The target is RlpA, an endolytic peptidoglycan transglycosylase that cuts glycan strands in the bacterial cell wall. The site considered here is made mostly of loops, with a few strand residues, and mixes charged and hydrophobic side chains. Nothing was tested at the bench: all structures and effects on binding are a model's predictions.

The target sequence, possibly a single domain of the protein: MLNIRRITFTAATIAACSIIAPLQANAANGCGGASWYALSSKTASGERMNAANLTAAHRSLRFGTKVKVTNARNGKAVVVRINDRGPFIKGRVLDLSKAAAKNIGMISSGTAKVCYEIVKAD

The starting design, a helical minibinder of 90 residues: MKNYSLEELKKMSRLELLIVILELLGGEDYSNYDFKNEEEVIKEIIKVYEKYKHYFDRAQKSFVKELKKDPSAFDKDSLIAFIAYLIELQ

Folding the sequences together gives this model.
């Protein structure tokens, strides 16, 4: 059925280089749905999932990237470290650790609309 | 092992993208299979998942669980993003 040819697959995974504005709160790098998870399993970075750490999954951001995640409904925010891949559902941009979801008040809803912006690592 | 251009993936149907996912998850060549529809491919993806789930990471497990629950939750861009992730693992 499928015959597969060799090529590099890079264009969709390169984040557009907005100049990373340090500590500016007025530009979001993305908005969409978020959910949260707590079950222990291996993440894409090789780390084991720890529900108590402030971490998240993103489709393409480099592991170790810090992002500020703001819940659009209540305005609460948390900084998380990307250590996993996904989610791969249309309209969803992040999956949060349980601790991160708690910090922005989305545990009981299970999902929230969020916006995030990259903050400097270190 | 197998390489796909983004341009090639964007030209594929949803059925073709699901077959690519099956090949990458299962580590097998499915070119001899005559899949008639998405449901047949998804059934094979689930079989591969059940056989090898102890080796799957969180993102892979989550993908299969959501695919089983509601395949329409994935548009072509979502499937391509998952393919890109599976290739990154190679």
């Amino acid at each position: 059925m499928l015959n597969i040819r060799r090529i590099t697959f890079t264009a969709a995974t390169i984040a557009a280089c907005s100049i990373i504005a340090p500590l500016q709160a007025n530009a979001a790098n993305g908005c969409g749905g978020a959910s949260w998870y707590a079950l222990s399993s291996k993440t894409a970075s090789g780390e084991r999932m720890n529900a108590a750490n402030l971490t998240a999954a993103h489709r393409s951001l480099r592991f170790g990237t810090k992002v500020k995640v703001t819940n659009a409904r209540n305005g609460k925010a948390v900084v998380v470290r990307i250590n996993d891949r996904g989610p791969f559902i249309k309209g969803r941009v992040l999956d949060l650790s349980k601790a991160a979801a708690k910090n922005i008040g989305m545990i009981s809803s299970g999902t929230a609309k969020v916006c995030y912006e990259i903050v400097k690592a270190d | 092992m197998k390489n796909y251009s983004l341009e090639e993936l964007k030209k594929m149907s949803r059925l073709e993208l699901l077959i690519v996912i099956l090949e990458l998850l299962g580590g097998e060549d499915y070119s001899n299979y005559d899949f008639k529809n998405e449901e047949e491919v998804i059934k094979e993806i689930i079989k591969v998942y059940e056989k090898y789930k102890h080796y799957f990471d969180r993102a892979q497990k989550s993908f299969v669980k959501e695919l089983k629950k509601d395949p329409s939750a994935f548009d072509k861009d979502s499937l391509i993003a998952f393919i890109a992730y599976l290739i990154e693992l190679q």

At the outset, binder R58 forms salt bridges with target D84 and D95, while binder F74, A81, F82 and Y85 gather around target F88. Each new design is made from the best so far, called the parent.

The first design combines E66->D, D77->Y, S78->A and A84->F. In the parent, E66 lies against target I89, D77 grazes target R59, and S78 hydrogen-bonds to R59 and the backbone of target F88 and K90; A84 has no steady partner. The design ranks far lower. It cannot be placed on the target with confidence, so contacts cannot say which change is responsible.

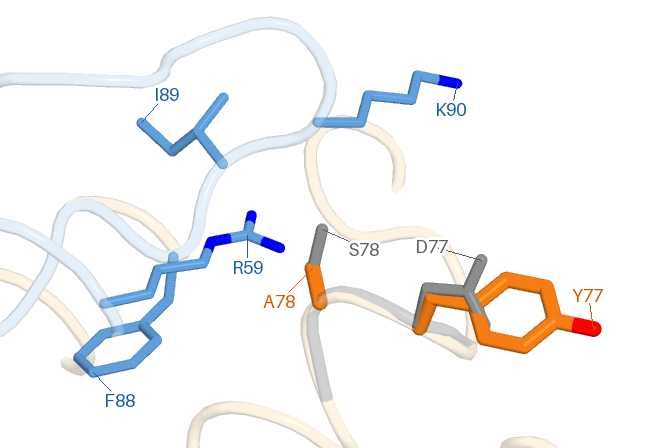
S78->A and D77->Y laid onto the parent's pose, with old side chains gray, new ones orange, and target R59, F88, I89 and K90 blue. Here and below, any dashes link polar atoms that lie close in one sampled model; the text goes by what most predictions agree on, which may be fewer bonds.

The next design makes only S78->G, removing from helix 6 the hydroxyl that bonds to target R59 and the nearby backbone. This is predicted to improve binding greatly, and the design becomes the parent. Glycine only brushes target R59 and F88, but the binder shifts and its F63 comes to rest on F88. The likely explanation is that room at this spot is worth more than the serine's hydrogen bonds.

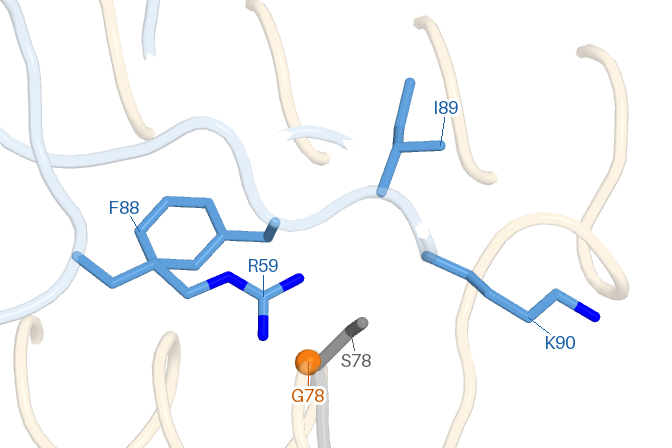
S78->G beside target R59, F88, I89 and K90.

Y52->F, E66->M, G78->S and Q90->M come together. Of the old residues, only E66, on target I89, and G78, lightly on target R59 and F88, meet the target. The combination is expected to hurt binding badly. M66 keeps the I89 contact and S78 presses on F88 and I89, while binder F63 leaves F88. This suggests that serine acts as a wedge, though the other changes may contribute.

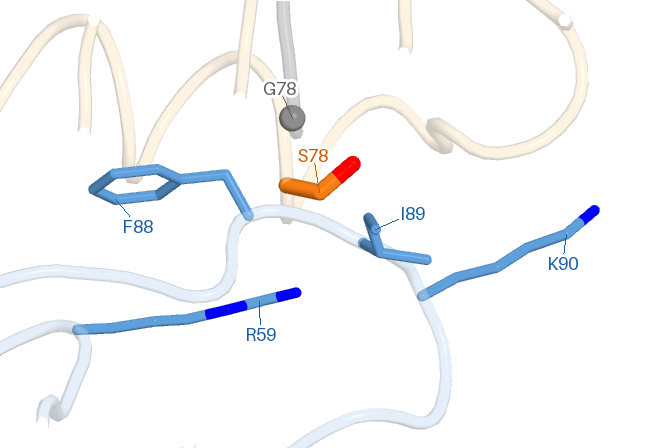
G78->S with target R59, F88, I89 and K90.

A73->L enlarges a binder loop residue whose backbone hydrogen-bonds to that of target K90. The design ranks about level with the parent, which is retained. The backbone bond survives, leucine reaches target I89, and in the shifted pose binder R58 gains a hydrogen bond to target Y37. The position seems to work mainly through its backbone, which either residue can supply.

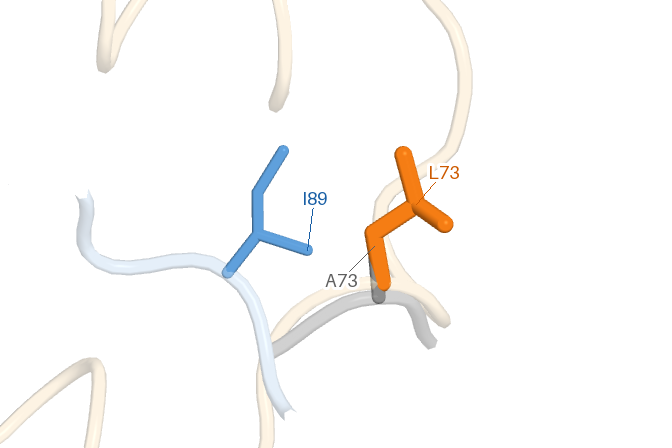
A73->L next to target I89.

Another design carries M1->L, Q60->M, E66->R and D77->L. The parent's M1 and Q60 have no lasting contacts, E66 rests on target I89, and D77 skims target R59. The changes are predicted to impair binding severely. The pose moves and M60 meets target I4, while R66 and L77 keep their predecessors' partners. Removing two acids near target R59 and K90 may weaken electrostatic attraction, but no single change can be blamed.

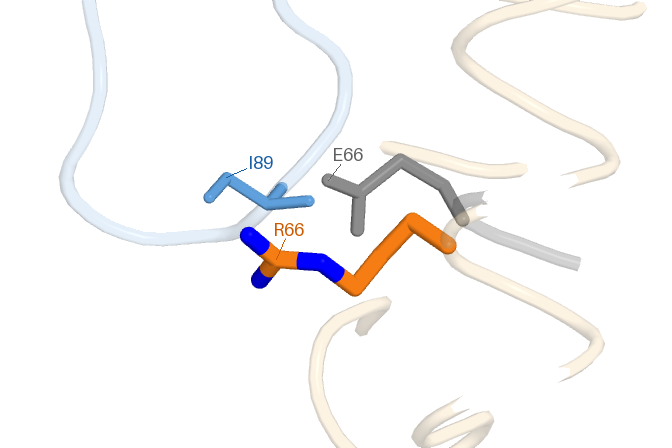
E66->R beside target I89.

L6->K, L25->F, Q60->R and E88->K are made at once. Binder L6 lies on target F9 and binder E88 forms a salt bridge with target R85; the other two lack steady partners. Predicted binding is essentially unchanged, and the parent stays. None of the new residues holds on to the target, and the shifted binder loses the contacts of its F63 with target F88 and its A81 with target R59. The salt bridge appears dispensable, though the contacts do not explain why these losses cost so little.

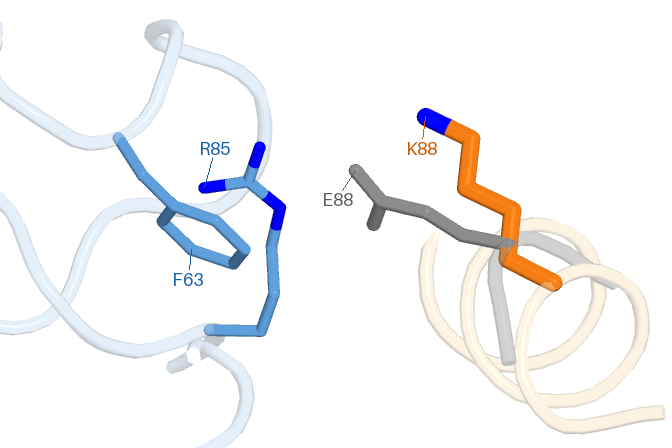
E88->K with target F63 and R85.

G27->R puts a long, charged side chain on a binder loop position that has no regular contact with the target. The ranking hardly moves, and the change is not kept. Arginine finds no partner either, although the pose adjusts and binder A81 parts from target R59. The side chain probably sits in solvent.

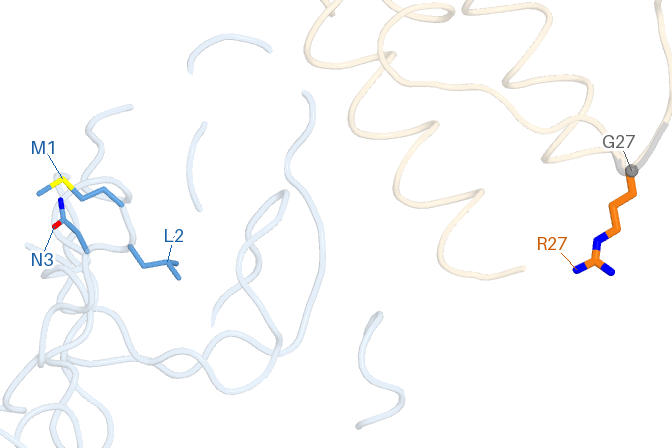
G27->R shown with target M1, L2 and N3.

The next changes are K2->G, E66->M, F82->I and L86->V. In the parent, K2 just reaches target R5, E66 touches target I89, F82 lies against target F88, and L86 has no stable target contact. This design ranks far lower, and no reliable complex emerges. Losing the aromatic ring beside F88 is a plausible cause, as is looser packing around helix 6, but neither is tested separately.

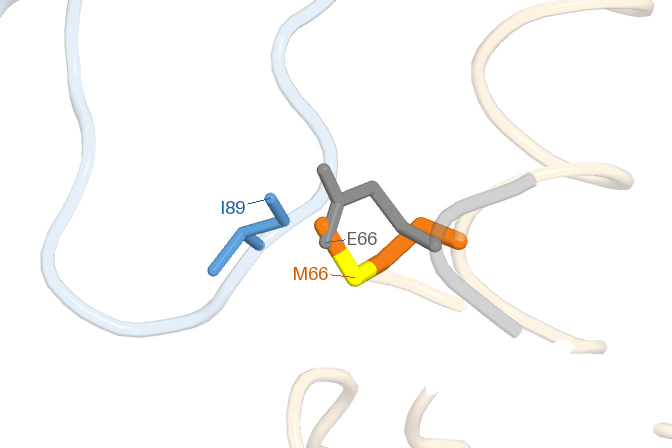
E66->M near target I89.

L25->M exchanges one hydrophobic residue for another at a helix 2 position that does not engage the target. It is expected neither to help nor to hurt, and the parent stands. The pose shifts, but methionine also lacks a steady partner, which probably accounts for the indifference.

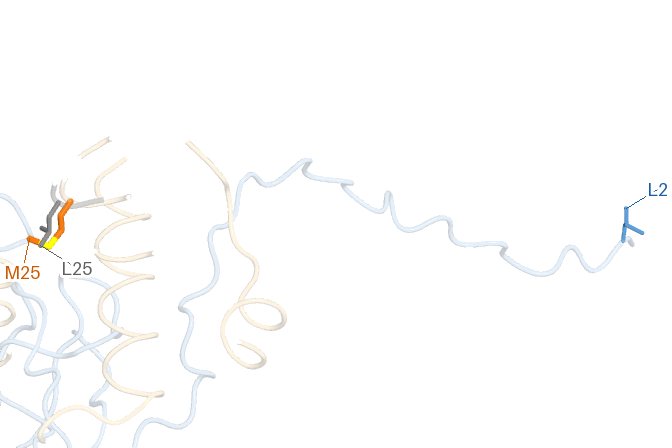
L25->M shown with target L2.

A further design joins L25->V, F74->Y, A81->E and E88->W. Binder L25 is unengaged, F74 sits on target F88 and I89, A81 sits on target R59 and F88, and E88 pairs with target R85. The design ranks lower. Y74 and E81 keep the same neighbours, and W88 trades the salt bridge for contact with target A44 and F63. As the pose moves, binder R58 reaches target S41 and the binder's own F63 loses target F88. Larger, more polar groups may suit the surroundings of that ring poorly, especially as E81 forms no salt bridge with R59.

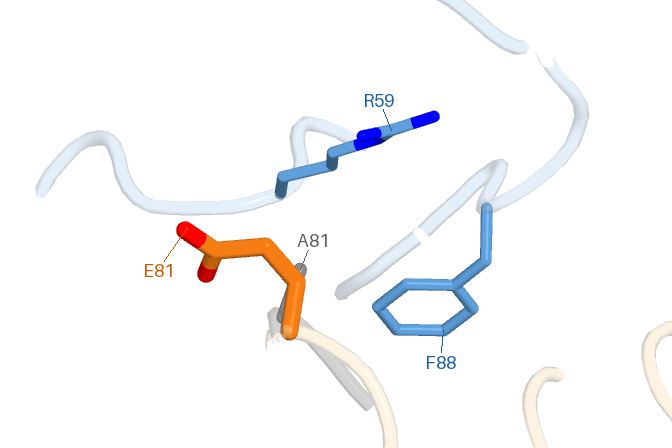
A81->E beside target R59 and F88.

I87->F replaces a helix 6 residue that touches target I7. Predicted binding stays about the same, and the change is not carried forward. In the altered pose the phenylalanine has no consistent partner, suggesting that the contact with I7 contributes little.

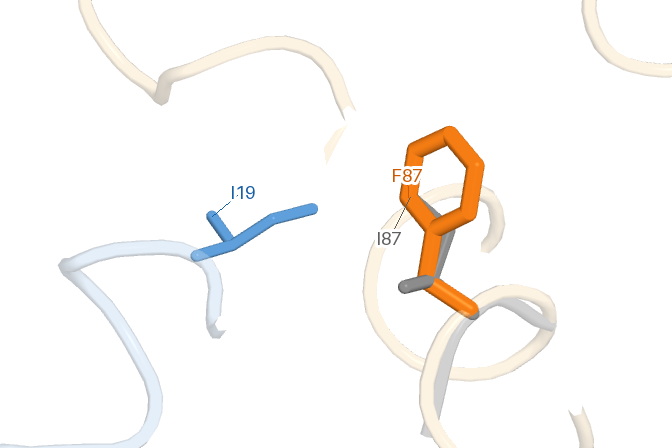
I87->F with target I19, the parent being laid onto the new pose.

A59->D introduces an acid in helix 5, where the alanine rests against target R85. The change is predicted to impair binding greatly. The new carboxylate lies close to target D84, and the binder moves. Its R58 gains a hydrogen bond to target S41 but loses the salt bridge to target D95 and its bonds to the backbone of target K42 and R85. Repulsion between the two aspartates most likely dislodges the neighbouring arginine.

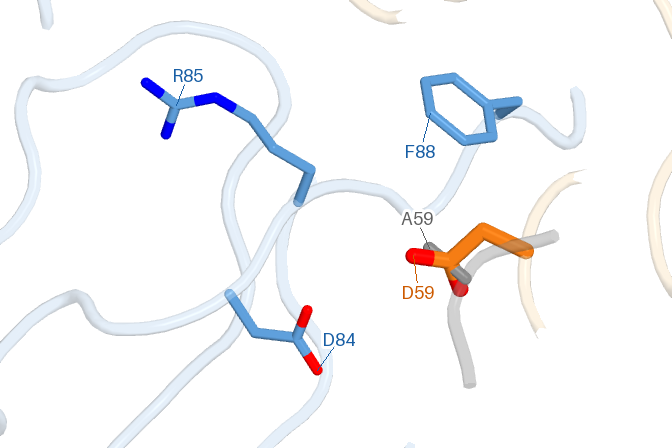
A59->D among target D84, R85 and F88.

G27->M, R58->N, S72->D and Q90->M follow. The parent's R58 lies on target Y37, pairs with D84 and D95, and bonds to the backbone of K42 and R85. Binder S72 bonds through its backbone to target K90, while G27 and Q90 have no steady partners. The design ranks far below the parent. D72 retains its bond, and in a shifted pose N58 keeps only the K42 link while picking up target L39. Asparagine is short and neutral, so the lost salt bridges are the likeliest cause, although this change is not isolated.

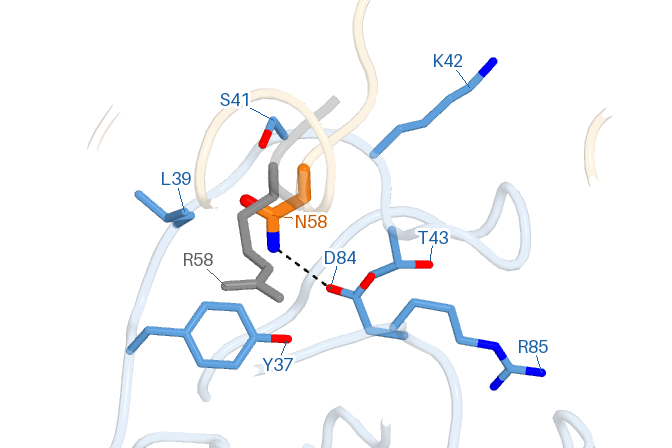
R58->N with target Y37, L39, K42, D84 and R85.

The next design combines D34->L, S62->E, E66->N and L79->Y. Among the old residues, only E66 has a steady partner, target I89. The set is predicted to improve binding, and all four changes pass into the new parent. The pose shifts, N66 still touches I89, and the other three remain without lasting target contacts. These contacts do not explain the gain, and no one change can take the credit.

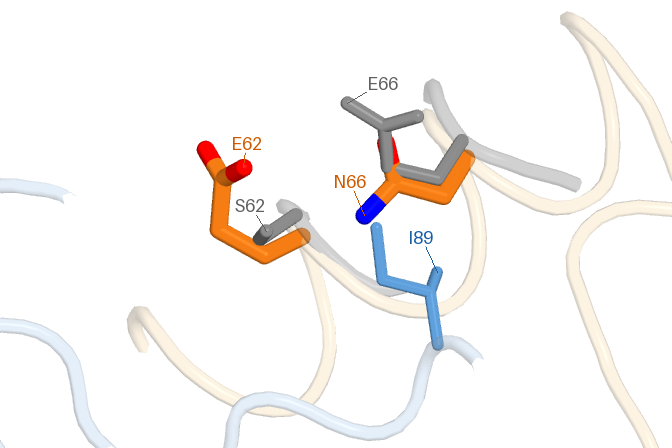
E66->N and S62->E shown with target I89.

A73->L is now made in this parent, where the alanine both touches target I89 and bonds to the backbone of target K90. The two designs rank about equally, so alanine stays. Leucine preserves both interactions, and a shift lets the backbone of binder S72 bond to K90. Extra bulk again seems tolerated without being useful.

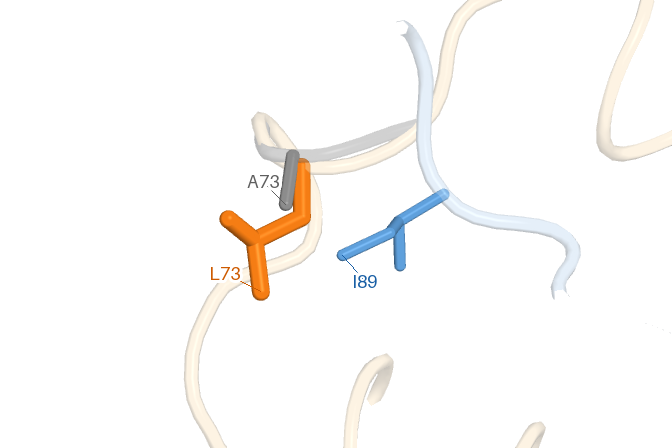
A73->L beside target I89.

L24->I, G26->P, K65->E and G78->D are introduced together. Only G78 reaches the target in the parent, brushing its R59 and F88. The changes are expected to hurt binding severely. D78 forms a salt bridge with target R59, presses on F88, I89 and K90, and bonds to the K90 backbone. The binder is displaced, however: its R58 loses the backbone bond to target K42, and its E62 approaches the like charge of target D95. Filling the space at position 78 probably costs more than the new contacts repay, though proline may also disturb helix 2.

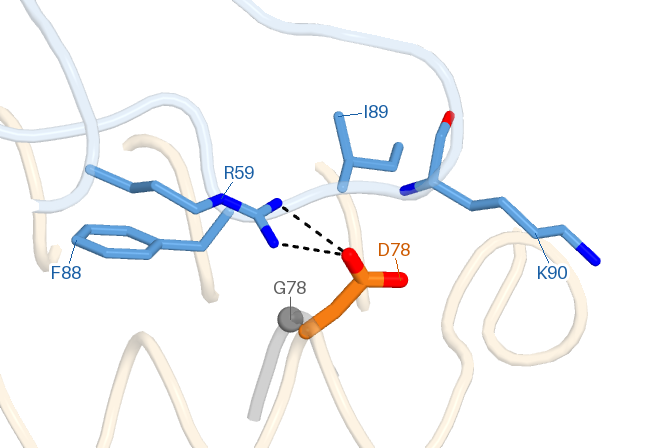
G78->D with target R59, F88, I89 and K90.

The best design overall carries D34->L, S62->E, E66->N, S78->G and L79->Y. It ranks far higher than the start, and its interface is predicted with confidence.

Its sequence: MKNYSLEELKKMSRLELLIVILELLGGEDYSNYLFKNEEEVIKEIIKVYEKYKHYFDRAQKEFVKNLKKDPSAFDKDGYIAFIAYLIELQ

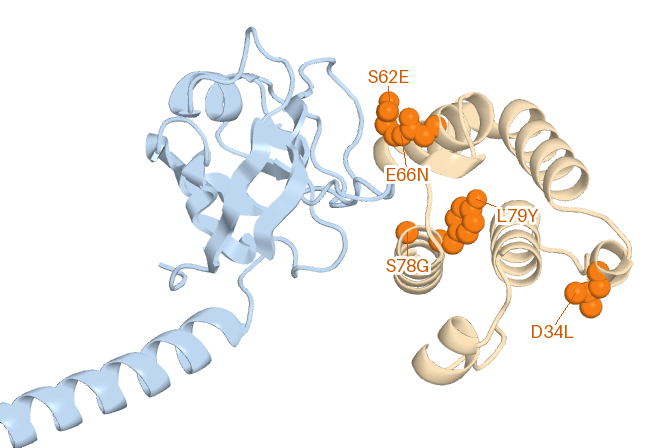
The final complex, with the target pale blue, the binder pale orange, and side chains that differ from the start as orange spheres.

The predictions favor a binder that holds this target in two places. One is polar: an arginine at binder position 58 pairs with target D84 and D95, lies against Y37 and S41, and bonds to the backbone of K42 and R85. It is best accompanied by a small, neutral residue at 59, where aspartate is predicted to be very damaging. The other is hydrophobic: binder F63, F74, F82 and Y85, with the small A81, surround target F88. Beside them, binder position 73 supplies a backbone bond to target K90 with either alanine or leucine, and D75 rests against the same lysine.

Glycine is favored at binder position 78, apparently because it lets the helix settle against the target loop; every design with a side chain there ranks far below the glycine parents, even when that side chain makes hydrogen bonds or a salt bridge. Asparagine at 66 is compatible with target I89, though its own contribution is unknown. The salt bridge from binder E88 and the contacts with the target's N-terminal segment seem optional. The things to avoid are bulk at 78, an acid next to target D84, loss of the arginine at 58 and, less certainly, lost aromatic rings or added polarity around target F88.